User: The target is a DUF6429 domain-containing protein from Bacillota.

Target sequence: MSNNMTVEQAIKELTLLLLYLTSWEEDEPFGKFHRSWKGYDFDVLNELTDENLITGSHKAKSVYLTEQGVEKAKELVEKYLGRNK

Starting minibinder: MKSFEERKREVAKELVLMMKRQGDEELFEILKYLFAQAFYSEEYEEKGESKYSKEYFKETFEKVYEELN

All structures and binding effects here are predictions, not measurements, and may be mistaken.

What do the binder swaps F35I and E46D do together?

Model: Both sit in helix 2, and their original contacts are unknown because the starting design cannot be placed reliably on the target. The mutant is predicted to bind more weakly. Its placement is uncertain too, so contacts cannot explain the drop. The starting design remains the parent, the best design so far.

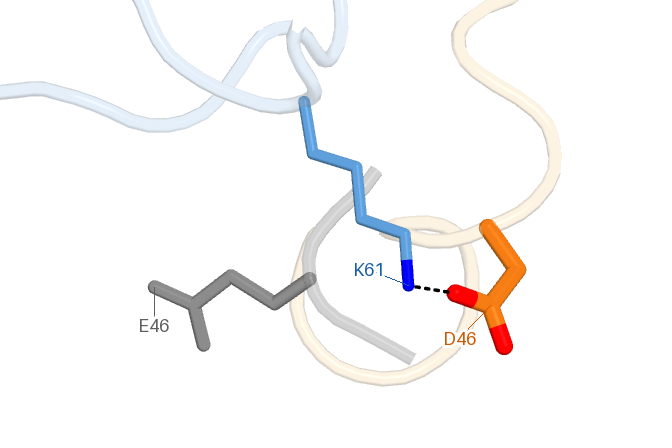
E46D near target K61, with the old binder laid onto the new pose, the old side chain gray, the new one orange and target residues blue. In every panel, a dashed line is a polar contact in that particular model; the text follows the consensus of the predictions, so the two can differ.

User: What about I30V?

Model: Binder I30, also in helix 2, has no dependable contacts in the parent. The modelled interaction gets weaker. Valine is one carbon smaller and may bury less nonpolar surface, but without a settled pose that is a guess. I30 stays.

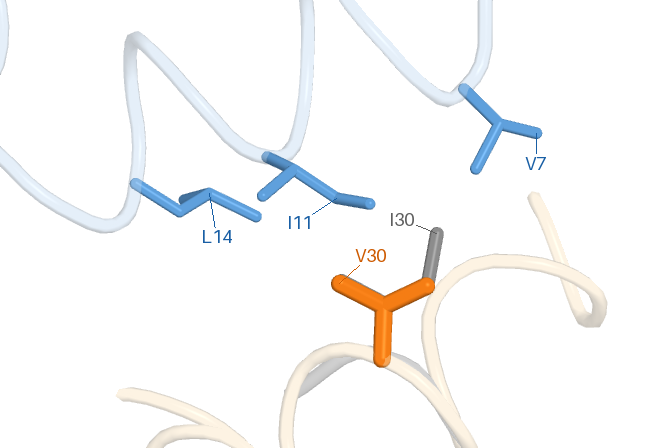
I30V with target V7, I11 and L14.

User: And M18L, in helix 1?

Model: What binder M18 touches is likewise unclear. This mutant is a poorer predicted binder, so methionine is kept. Leucine trades a flexible chain for a branched one, but the complex is too uncertain to show why that matters.

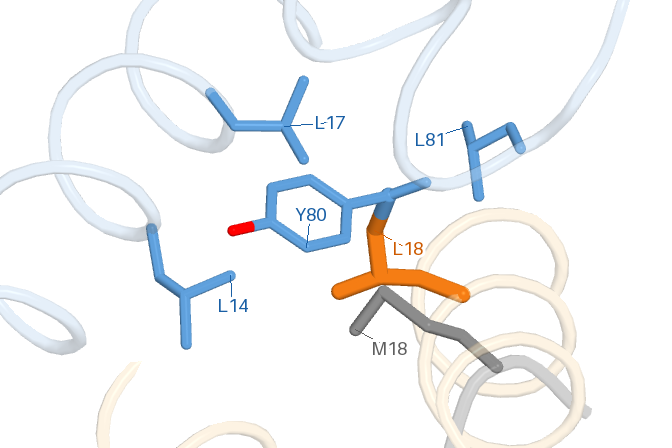
M18L among target L14, L17, Y80 and L81.

User: What happens with S41T?

Model: Binder S41 lies in helix 2, with no assignable partner. The mutant is predicted to bind far more tightly and becomes the parent. It adopts a well-defined pose, with T41 resting against target W37 and G39. Threonine keeps the hydroxyl and adds a methyl group, which probably fits the surface offered by the tryptophan and the glycine backbone.

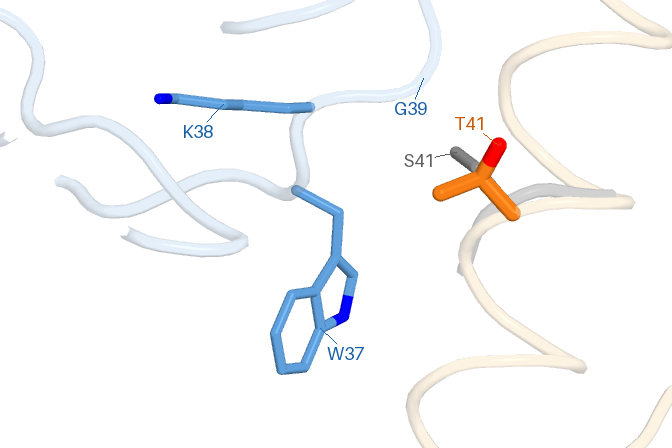
S41T beside target W37, K38 and G39.

User: How does E14R with L15F fare?

Model: In helix 1, binder E14 lies against target L81, while binder L15 grazes target L18 and L21. The modelled interaction gets much weaker, and the defined pose is lost. A long cationic chain or a bulky ring may fit poorly among these leucines, though the two effects cannot be separated. Neither swap is kept.

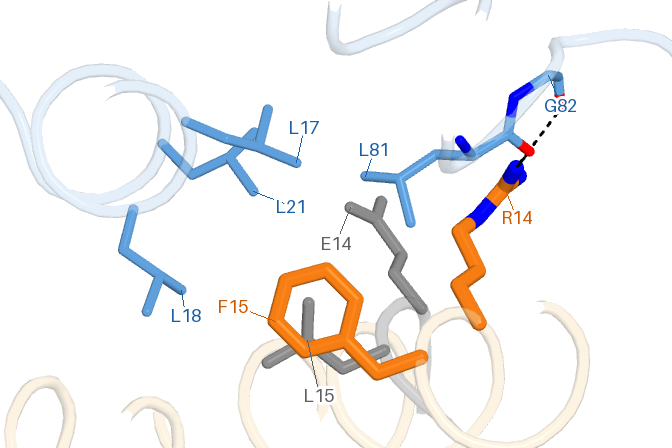
E14R and L15F with target L17, L18, L21, L81 and G82.

User: What does R21K do?

Model: Binder R21, in helix 1, only brushes target Y80, L81, G82 and K85. Predicted binding is about the same. The lysine leans on target L81 and hydrogen-bonds to its backbone, while binder L15 settles against target L18. These contacts bring no clear gain, suggesting that either long, positive side chain serves here. The parent keeps R21.

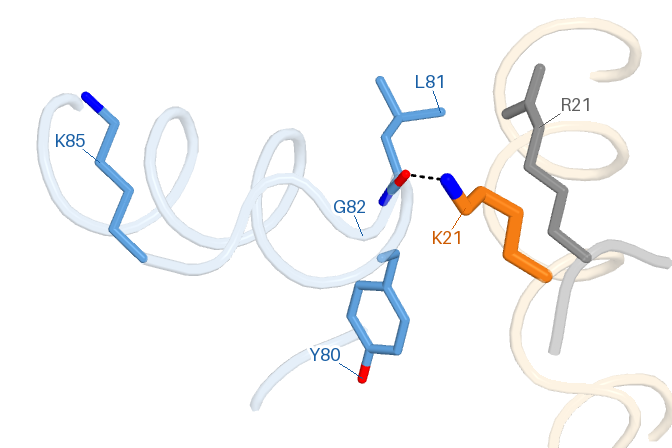
R21K near target Y80, L81, G82 and K85.

User: And L15H by itself?

Model: In the parent, binder L15 makes only light contact with target L18 and L21. The mutant is a far poorer predicted binder, with no reliable placement. Histidine's polar ring probably suits this leucine patch badly, so even a lightly touching position can be selective. L15 stays.

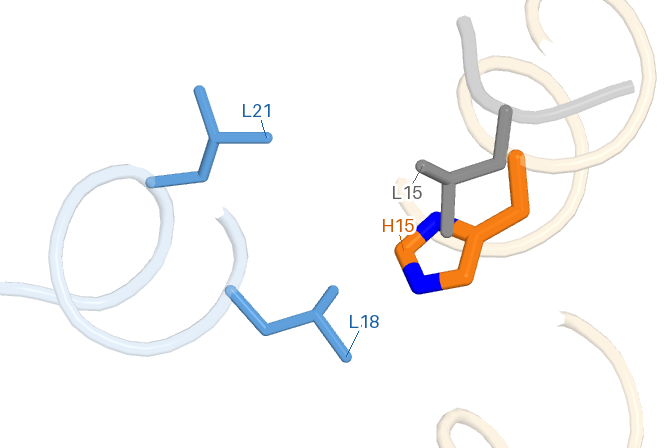
L15H next to target L18 and L21.

User: What about E42A?

Model: Binder E42, in helix 2, rests on target W37. With alanine, the design is predicted to bind much more weakly and no longer has a clear pose. Glutamate's methylene groups can cover part of an aromatic ring, and alanine is probably too short to do so. The swap is dropped.

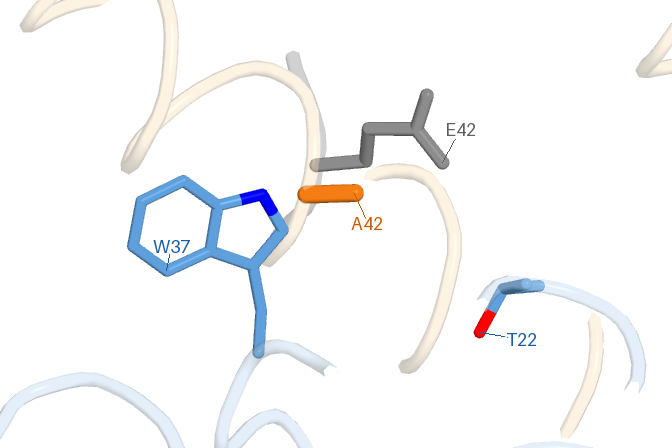
E42A with target T22 and W37, the mutant laid onto the parent's pose.

User: How does E45R compare with the parent?

Model: Binder E45, further along helix 2, contacts target W37 and forms a salt bridge with target K61. The modelled interaction becomes far weaker, and the binder's position turns uncertain. Reversing the charge likely sets up repulsion with that lysine. E45 is retained.

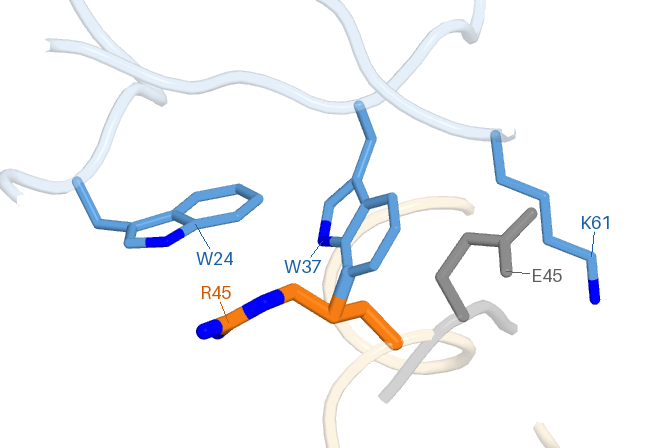
E45R with target W24, W37 and K61.

User: What does M18L do now that the parent carries T41?

Model: Here binder M18 nestles among target L14, Y80 and L81. The mutant is again predicted to bind more weakly. Leucine keeps the contacts with target Y80 and L81 but misses target L14, and binder L34 loses touch with target Y40. Methionine's longer, more flexible chain seems to span this hydrophobic site better, and it stays.

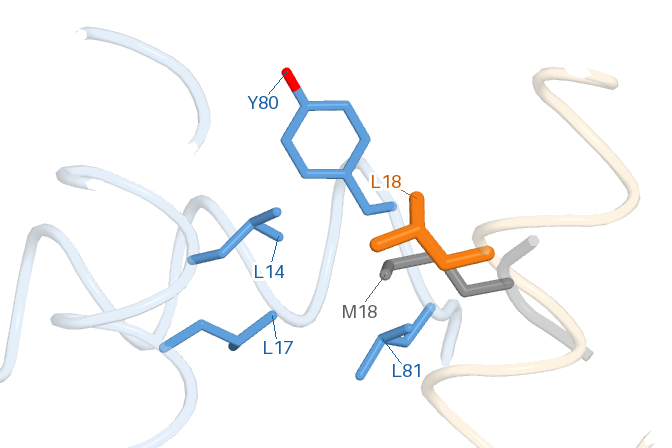
M18L in the T41 background, with target L14, L17, Y80 and L81.

User: What about E14L together with E42I?

Model: Binder E14 meets target L81, and binder E42 meets target W37. This mutant is a far better predicted binder and takes over as parent. Binder I42 lies against both target T22 and W37, while the new binder L14 just skims target L21 and L81. Replacing charges with hydrocarbon beside largely nonpolar surfaces plausibly lowers the cost of shedding water, but neither swap can be credited alone.

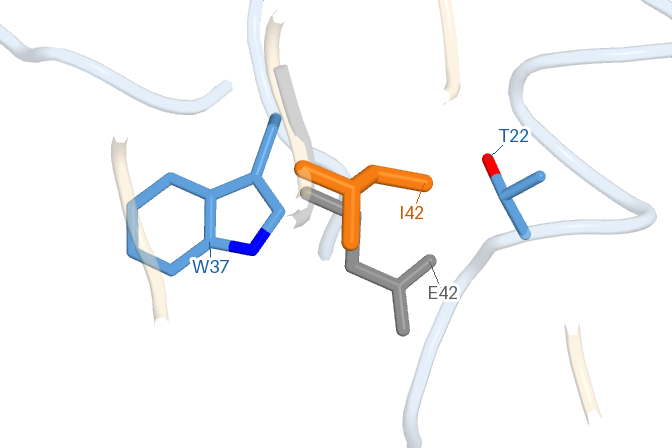
E42I beside target T22 and W37.

User: And L31A?

Model: Binder L31, in helix 2, presses against target L14. The modelled interaction gets much stronger, so A31 is carried into the new parent. Alanine hardly reaches target L14, and binder L34 loses its contact with target L18. In helix 1, however, binder L14 now sits firmly against target L21 and L81, and binder M18 reaches target V77. The smaller side chain may let helix 1 seat more closely.

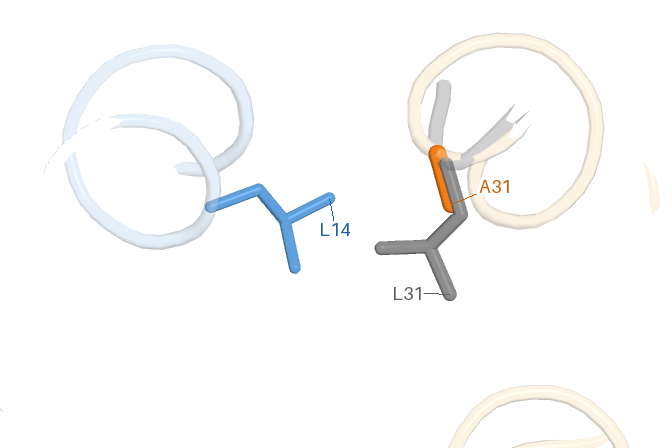
L31A facing target L14.

User: What comes of F39K with I42V?

Model: In helix 2, binder F39 contacts target T22, and binder I42 contacts target T22 and W37. The mutant is predicted to bind far more weakly. K39 finds no lasting partner, and V42 only grazes target W37. Binder E26 and L27 also lose their hold on target M1, including E26's hydrogen bond to its backbone. Reduced nonpolar cover around target T22 is a likely cause, though either swap could be responsible. Both are discarded.

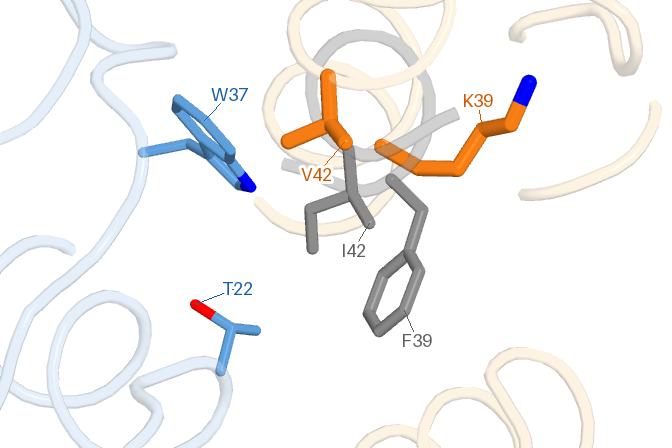
F39K and I42V with target T22 and W37.

User: How about E45L?

Model: In this parent, binder E45 lies along target W37 and K61. The modelled interaction is essentially unchanged. Leucine touches the same residues, and binder Q37 picks up a contact with target G39. A negative charge therefore seems dispensable, and arginine's earlier penalty more likely reflects its positive charge or length. The parent keeps E45.

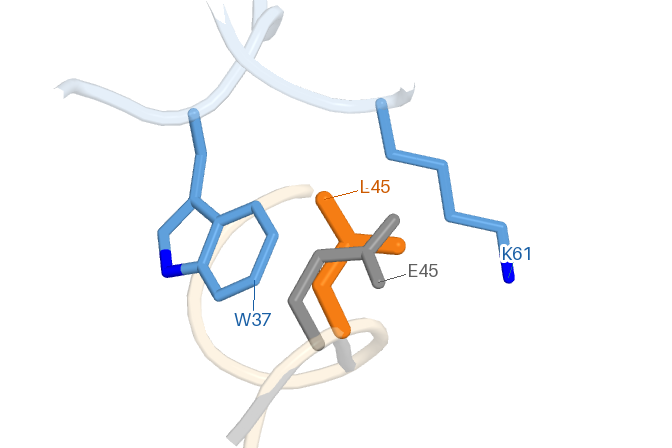
E45L beside target W37 and K61.

User: What does K58M do?

Model: Binder K58 is in helix 3 and makes no persistent contact with the target. Predicted binding stays about level. Methionine finds no partner either, presumably because the position lies outside the interface. The swap is not carried forward.

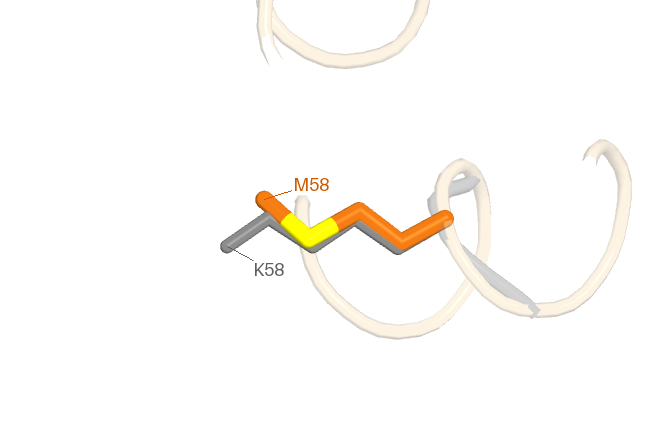
K58M, with no target residue close enough to be drawn.

User: And L15I with A38V?

Model: Binder L15, in helix 1, sits against target L18, and binder A38, in helix 2, against target Y40. The mutant is a much poorer predicted binder and cannot be placed with confidence. Both new residues branch next to the backbone, which could crowd these contacts or strain the helices, but their separate effects are unknown. The parent stands.

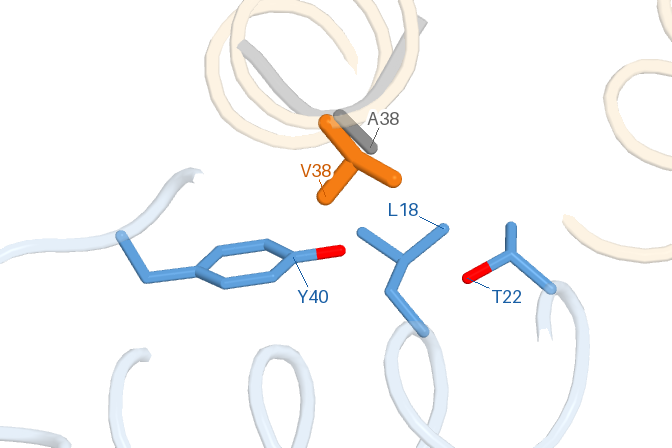
A38V with target L18, T22 and Y40, the mutant laid onto the parent's pose.

User: Which design comes out best overall?

Model: The one carrying E14L, L31A, S41T and E42I. It is predicted to bind far more tightly than the start, with a confidently modelled interface.

Its sequence: MKSFEERKREVAKLLVLMMKRQGDEELFEIAKYLFAQAFYTIEYEEKGESKYSKEYFKETFEKVYEELN

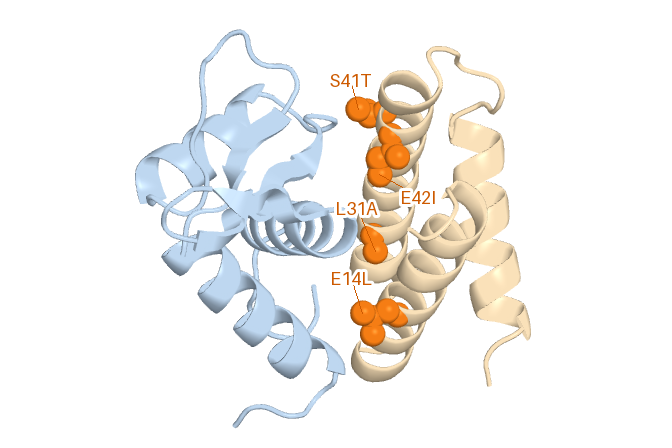
The whole final complex, with the target pale blue, the binder pale orange and side chains that differ from the start as orange spheres.

User: What does this target want from a binder?

Model: The predictions favor a mostly nonpolar face built from two helices. On helix 1, binder V11, L14, L15 and L17 cover the patch formed by target L18, L21 and L81, while a long, flexible M18 reaches target L17, V77, Y80 and L81. Polar residues line the edge: binder R21 and Q22 hydrogen-bond to the backbone of target L81 and Y80, and binder D24 and E26 to that of target S2 and M1.

On helix 2, binder I30 and L34 meet target L14, and binder A38 meets target Y40. The models prefer a small alanine at binder position 31 and threonine at 41, against target G39. Sizeable hydrophobic residues at 39 and 42 appear to suit target T22 and W37, and position 45 accepts glutamate or leucine.

The predictions argue against histidine at binder position 15, leucine at 18, alanine at 42, arginine at 45 and, with less structural support, valine at 30. The pairs E14R with L15F, F39K with I42V, L15I with A38V, and F35I with E46D are also disfavored, though the evidence applies only to each pair as a whole.